Designing a minibinder against an actinomycete DUF86 protein

The binder covers a largely helical surface of a DUF86 domain-containing protein from Actinomycetes. Leucine, methionine and isoleucine side chains run across this surface, bordered by arginines, an aspartate-rich loop and other polar groups.

Target sequence: MRRDAVFLADIVLSADKVAAYLQGLSREHFGADELRQDAVIRHLSLIGEAASSISEETRAQRPDIPWRLVRGMRNMLIHQYFDVDLDIVYNTATINVPVLAEQAIEFLDILDPELGEKLRGRDARADHSE

Starting binder sequence: MSVSEEIIEELEEIYEEMAEFMDELAEEEEDADEEDKEEYSRLLYALMELLMSLQIIIYRLRKAMQ

Predicted complex (target, then binder):
Amino acid sequence: MRRDAVFLADIVLSADKVAAYLQGLSREHFGADELRQDAVIRHLSLIGEAASSISEETRAQRPDIPWRLVRGMRNMLIHQYFDVDLDIVYNTATINVPVLAEQAIEFLDILDPELGEKLRGRDARADHSE
Amino acid sequence: MSVSEEIIEELEEIYEEMAEFMDELAEEEEDADEEDKEEYSRLLYALMELLMSLQIIIYRLRKAMQ
């Protein structure tokens, strides 16, 4: 239960990294930037791994979240038979991941409201106001 | 049930049918020869991208109804 909330937080944090790496970057420029490609692929894989670690009982509370697809991302992005398709990586990172992050933070607010609040930056303001 | 909700439910059914088809292909890939495994893997990769796109459409349609 509490470990599941940590895995949801990991999804949100990795999604934030993906957004930061892609901040305003076109598909063309992404295709020329191997370091960002590797960083994005790594965090997509971490998202899939975190989703796989969440219990079935917890996943059943939000069946609208595409758990099967998210858990499969690591295996599909790291494939021994062919190079990863950068169009798929870019589209997943720019389209699917932001939606998943919204779903994950909404669900985290239910499972562990305090941790959800920390991810929204409230602890930074509390520290500042002292 | 509204027309919009009926359409969204139909899209969700299509999503589930395609996901089941993807499961069947994954089982076939396990038993395939090495050459066929690569082809199955490409098909599974494409299906995953299609399902991710369909899920986004369904998500956005349901949000619009709220």

All structures and effects on binding described here come from computational prediction, not from experiment. The binder has 66 residues and meets the target with two helices. Every residue named below with a number under 60 is the binder's, and every higher number is the target's. Each variant is made from the current lead, initially the starting design, and compared with it.

1. L51K is predicted to bind worse. Binder L51, on the second helix, rests against target L69, whereas the lysine variant cannot be placed reliably on the target. A likely reason is the cost of putting a charge into a nonpolar contact. The change is dropped.

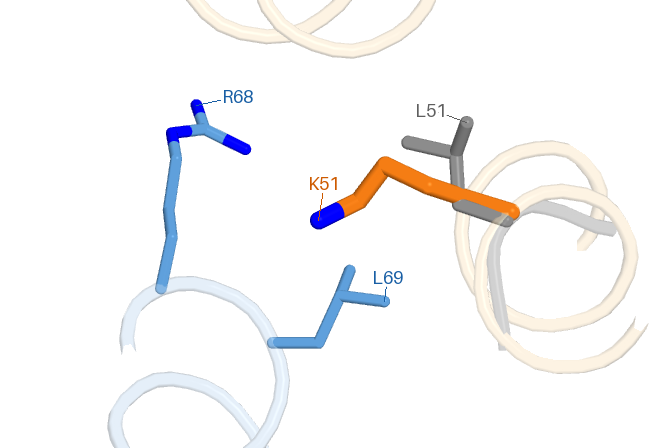
L51K near target R68 and L69, with the variant laid onto the earlier pose, the old side chain gray, the new one orange and target residues blue. In every panel, a dashed line is a polar contact in that particular model; the discussion ignores those that don't recur across predictions.

2. L44T leaves predicted affinity about the same. Binder L44, on the second helix, only grazes target M76, and the smaller threonine makes no consistent contact. There seems to be little to lose here in this design, and leucine stays.

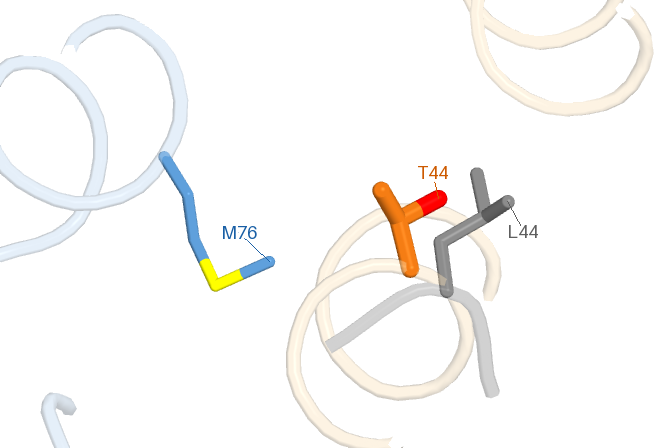
L44T beside target M76.

3. R42Y/Y59F is disfavored by the calculation. On the second helix, binder R42 lies against target F82, while Y59 touches V99 and Q103 and hydrogen-bonds to E102. The variant has no trustworthy bound arrangement. Phenylalanine lacks the hydroxyl for that hydrogen bond, and tyrosine removes a charge at 42, but either change could be responsible. Neither is kept.

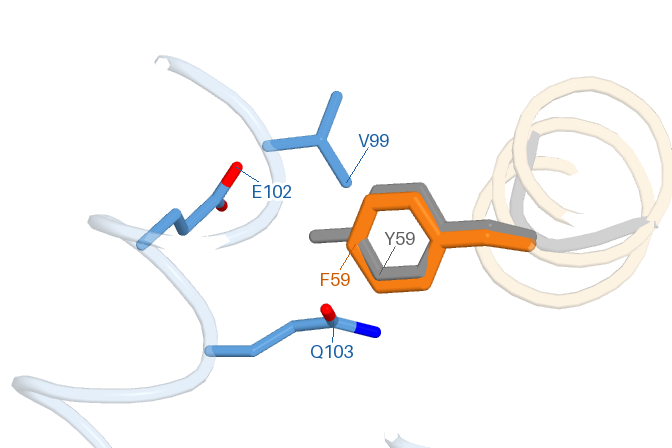
Y59F laid onto the earlier pose, with target V99, E102 and Q103.

4. D23E is expected to enhance affinity. On the first helix, binder D23 contacts target R68 and forms a salt bridge with it. Glutamate keeps both interactions and adds a salt bridge to R71, probably because its extra methylene brings both arginines within reach. Elsewhere, binder E16 pairs with R68, and E38 and S41 meet target F82. This variant becomes the current lead.

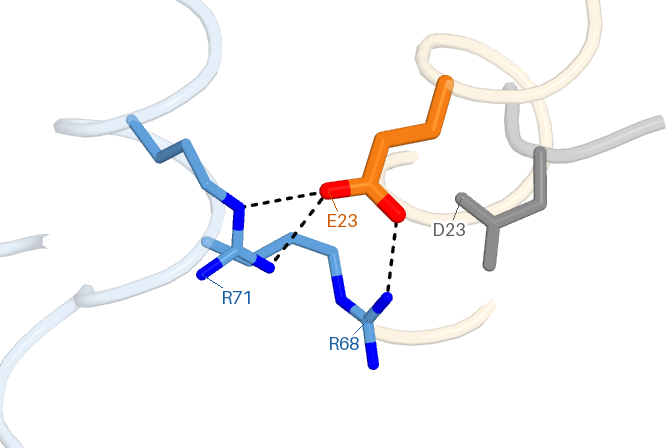
D23E with target R68 and R71.

5. Y45W is predicted to bind better. In the current lead, binder Y45 on the second helix touches target M76, D85 and I88. Tryptophan retains these, adds M73, L77, Q80 and V84, and hydrogen-bonds to the backbone of D83. The larger indole appears to fill the space between target helix and loop more fully while offering a hydrogen-bond donor. Binder E29 and S41 also gain hydrogen bonds to Q80, although contacts with target Y81 and F82 are lost. W45 is carried forward.

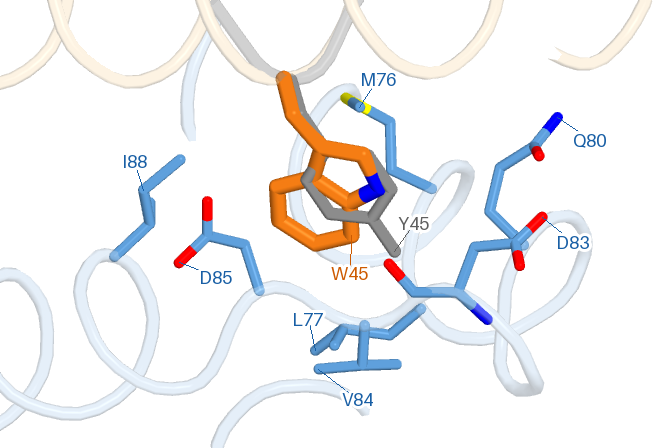
Y45W among target M76, L77, Q80, D83, V84, D85 and I88.

6. M22F/E49K is favored by the calculation. On the first helix, binder M22 hardly reaches target L69, whereas phenylalanine settles against M76. On the second, residue 49 touches target I88 before and after, but lysine plausibly suits the nearby acidic D85 and D87 better than glutamate does. Binder S41 gains a hydrogen bond to D83 and W45 gains one to the Q80 backbone, while E23 and W45 each lose some packing. The pair does not reveal each change's share, and both enter the current lead.

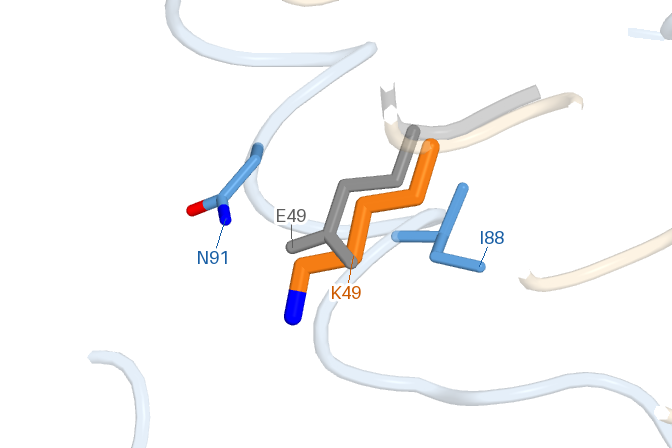
E49K with target I88 and N91.

7. K49L is expected to reduce affinity. Leucine still touches target I88, but binder W45 loses its hydrogen bond to the Q80 backbone. Nonpolar contact alone therefore seems insufficient at 49, which supports a role for positive charge near the target's aspartates. Lysine stays.

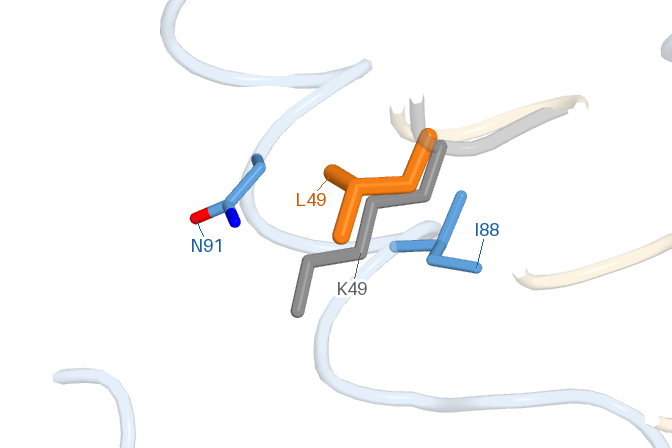
K49L with target I88 and N91.

8. Q55N/I56T is predicted to bind far worse. Both positions lie on the second helix. Asparagine at 55 keeps contact with target P66 and L69 but loses glutamine's hydrogen bond to N96. Binder I56 lies against I95, N96 and V99; threonine keeps I95 and hydrogen-bonds to N96, but no longer reaches V99. Binder A19 also loses contact with R68. The new polar bond may be poor compensation for lost hydrophobic cover, though this variant alone cannot separate the two changes. Both are dropped.

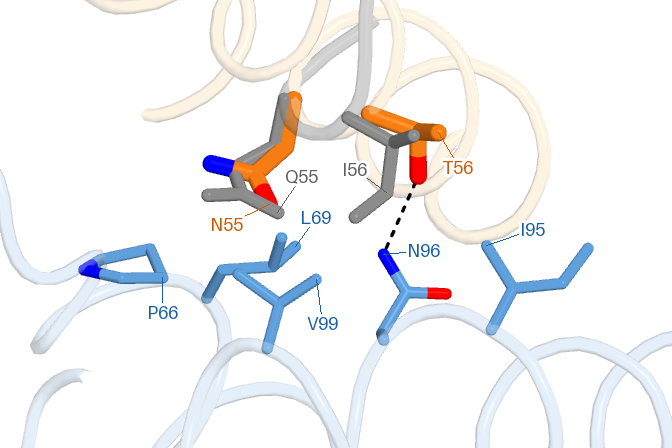
Q55N/I56T with target P66, L69, I95, N96 and V99.

9. L44I/M52L is disfavored. Binder residue 44 contacts target M76 as either isomer. At 52, on the second helix, leucine preserves methionine's contacts with L69, T92 and N96 but misses M73. Despite some added packing elsewhere, the hydrogen bonds from binder E29 to Q80 and from S41 to D83 disappear. Either change might account for the outcome, and the current lead stands.

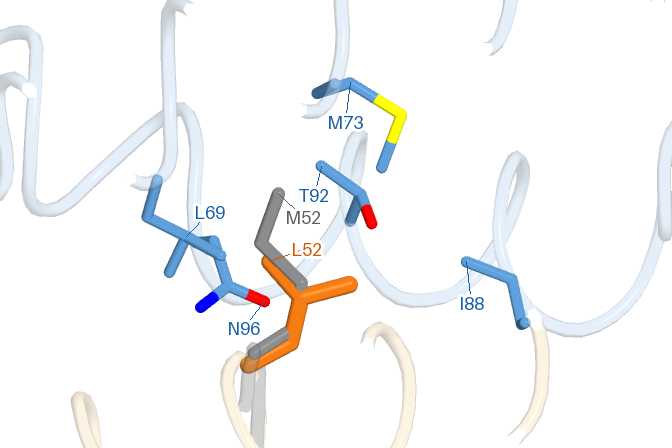
M52L with target L69, M73, I88, T92 and N96.

10. Q55N alone has no clear effect on predicted binding. Here asparagine reproduces glutamine's contacts with target P66 and L69 and its hydrogen bond to N96. This points to I56T, alone or in combination, as the source of the large loss in variant 8. Q55 is retained.

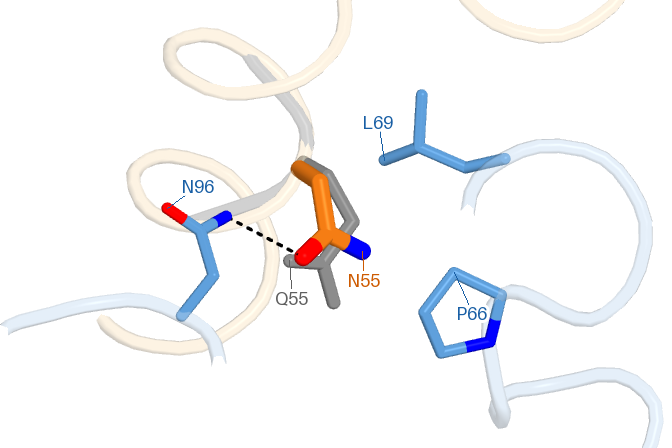
Q55N with target P66, L69 and N96.

11. S53N is neutral in the calculation. Neither side chain at this second-helix position makes lasting contact with the target, which probably explains why exchanging one small polar residue for another matters little. Serine stays.

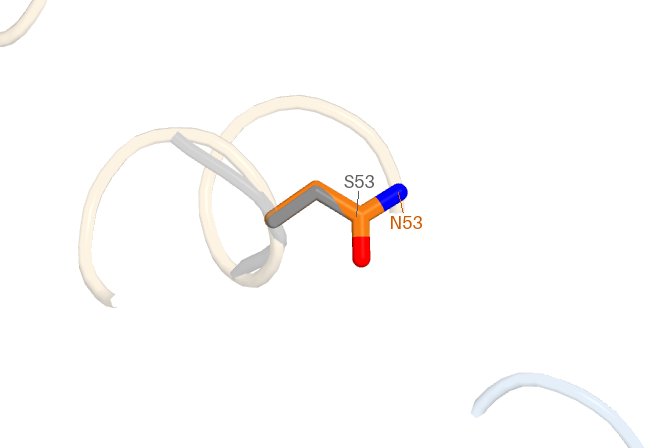
S53N, with no target residue close enough to be drawn.

12. E29D is predicted to bind about as well as the current lead. The shorter acid on the first helix loses the hydrogen bond to target Q80. Other contacts shift in both directions: binder F22 gains L69 and G72, for example, while E16 loses its salt bridge to R68 and S41 its hydrogen bond to D83. The bond from E29 seems dispensable or readily offset. The change is not adopted.

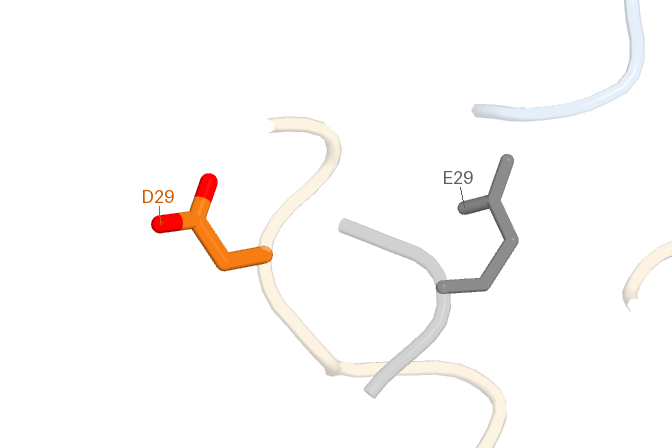
E29D, with the old binder laid onto the new pose and no target residue close enough to be drawn.

13. A19V is expected to enhance affinity. Both alanine and valine at this first-helix position rest against target R68, so the contacts do not explain the gain. Valine's additional methyl groups may cover the arginine's aliphatic stem more closely. This variant becomes the current lead.

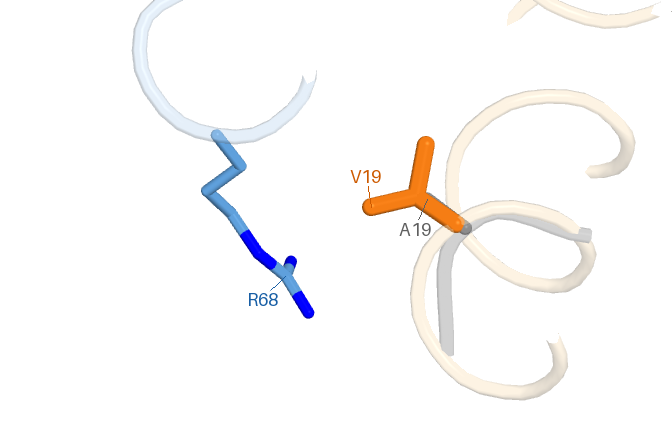
A19V beside target R68.

14. M48L/M52L leaves computed affinity essentially unchanged. Binder M48, on the second helix, touches target L69, G72, M73 and I88; leucine gives up G72 and I88 and picks up M76. Leucine at 52 loses M73 and I88 but retains L69, T92 and N96, along with its backbone hydrogen bond to N96. Binder S41 and W45 also shed some contacts. This hydrophobic patch apparently tolerates repacking, but both methionines stay.

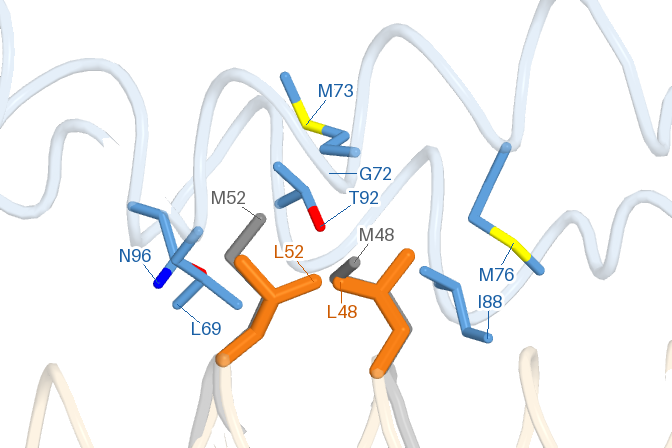
M48L/M52L with target L69, G72, M73, M76, I88, T92 and N96.

15. Q55N, now in the presence of V19, is again predicted to make little difference. Asparagine keeps contact with target P66 and L69, although this time it lacks the hydrogen bond to N96. That bond thus appears to contribute little. The current lead is unchanged.

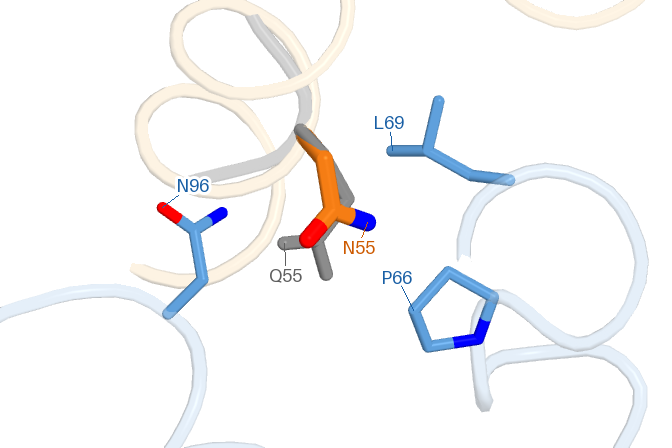
Q55N beside target P66, L69 and N96.

16. M48L alone is neither favored nor disfavored. Leucine touches target M73 and M76, giving up methionine's contacts with L69, G72 and I88. Binder S41 no longer lies against D83, nor W45 against M73. As in variant 14, a similarly sized nonpolar residue seems sufficient at 48. The change is not kept.

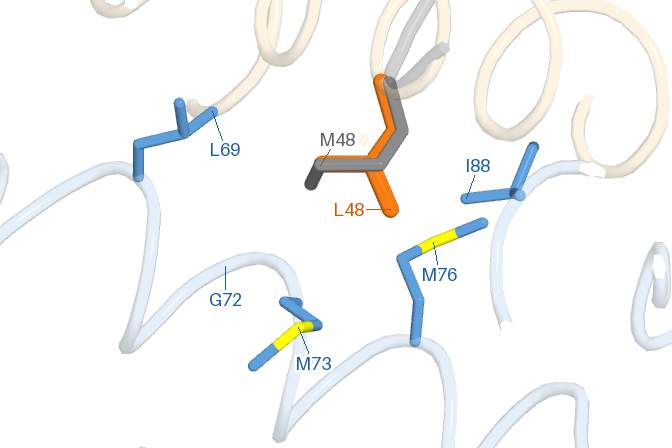
M48L with target L69, G72, M73, M76 and I88.

17. M52F is expected to leave affinity about where it is. The ring retains target L69, M73, T92 and N96 and loses I88, and the hydrogen bond from the binder backbone to N96 persists. Nearby, binder M48 trades L69 for M76, and I56 loses N96. The site seems to have room for an aromatic group without rewarding it, and M52 stays.

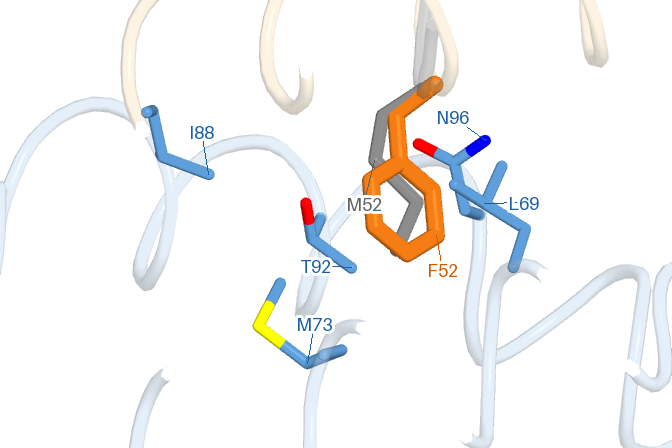
M52F with target L69, M73, I88, T92 and N96.

18. L44I is predicted to bind worse. Isoleucine keeps target M76 and adds Y81, but binder E29 loses its hydrogen bond to Q80, and S41 loses its hold on D83. The same losses occur in variant 9, suggesting that L44I suffices to explain that outcome. Its shape may disturb the fit beside the target loop. The explanation is incomplete, since variant 12 loses both hydrogen bonds without penalty, and threonine, also branched near the backbone, is tolerated at 44 in the starting design. Leucine stays.

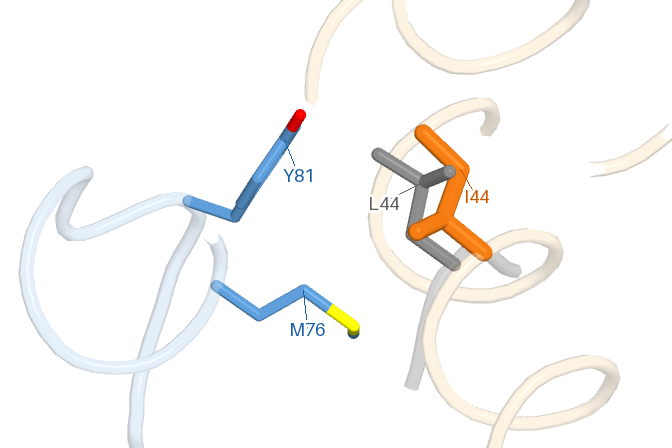
L44I with target M76 and Y81.

The best design overall is variant 13, which carries A19V/M22F/D23E/Y45W/E49K. It is predicted to bind far better than the starting design, and its interface is modelled with confidence.

Final binder sequence: MSVSEEIIEELEEIYEEMVEFFEELAEEEEDADEEDKEEYSRLLWALMKLLMSLQIIIYRLRKAMQ

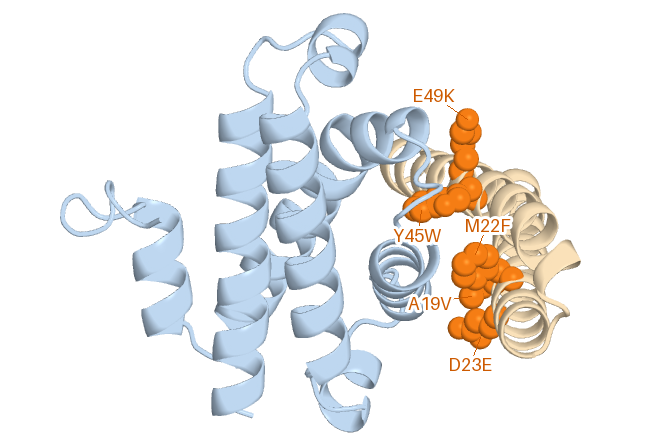
The final complex, with the target pale blue, the binder pale orange and side chains that differ from the start as orange spheres.

The predictions favor a hydrophobic center with tryptophan at binder position 45, reaching from target M73, M76 and L77 across the loop to I88. Binder F22 and L44 cover M76, Y15 and L51 cover L69, and I56 meets I95 and V99. Positions 48 and 52 accept more than one nonpolar shape: methionine or leucine at 48, and those or phenylalanine at 52.

Around this center, the predictions favor complementary charge. Binder E23 bridges target R68 and R71, with E16 and V19 also engaging R68, and in the final model K49 forms salt bridges with D85 and D87. Binder S41 hydrogen-bonds to Q80 and D83, and Y59 to E102. Conservative polar changes at 29, 53 and 55 make little difference. The calculations argue against lysine at 51, leucine at 49, isoleucine at 44, the R42Y/Y59F pair and especially Q55N/I56T, where the smaller, polar residue at 56 is the likelier cause.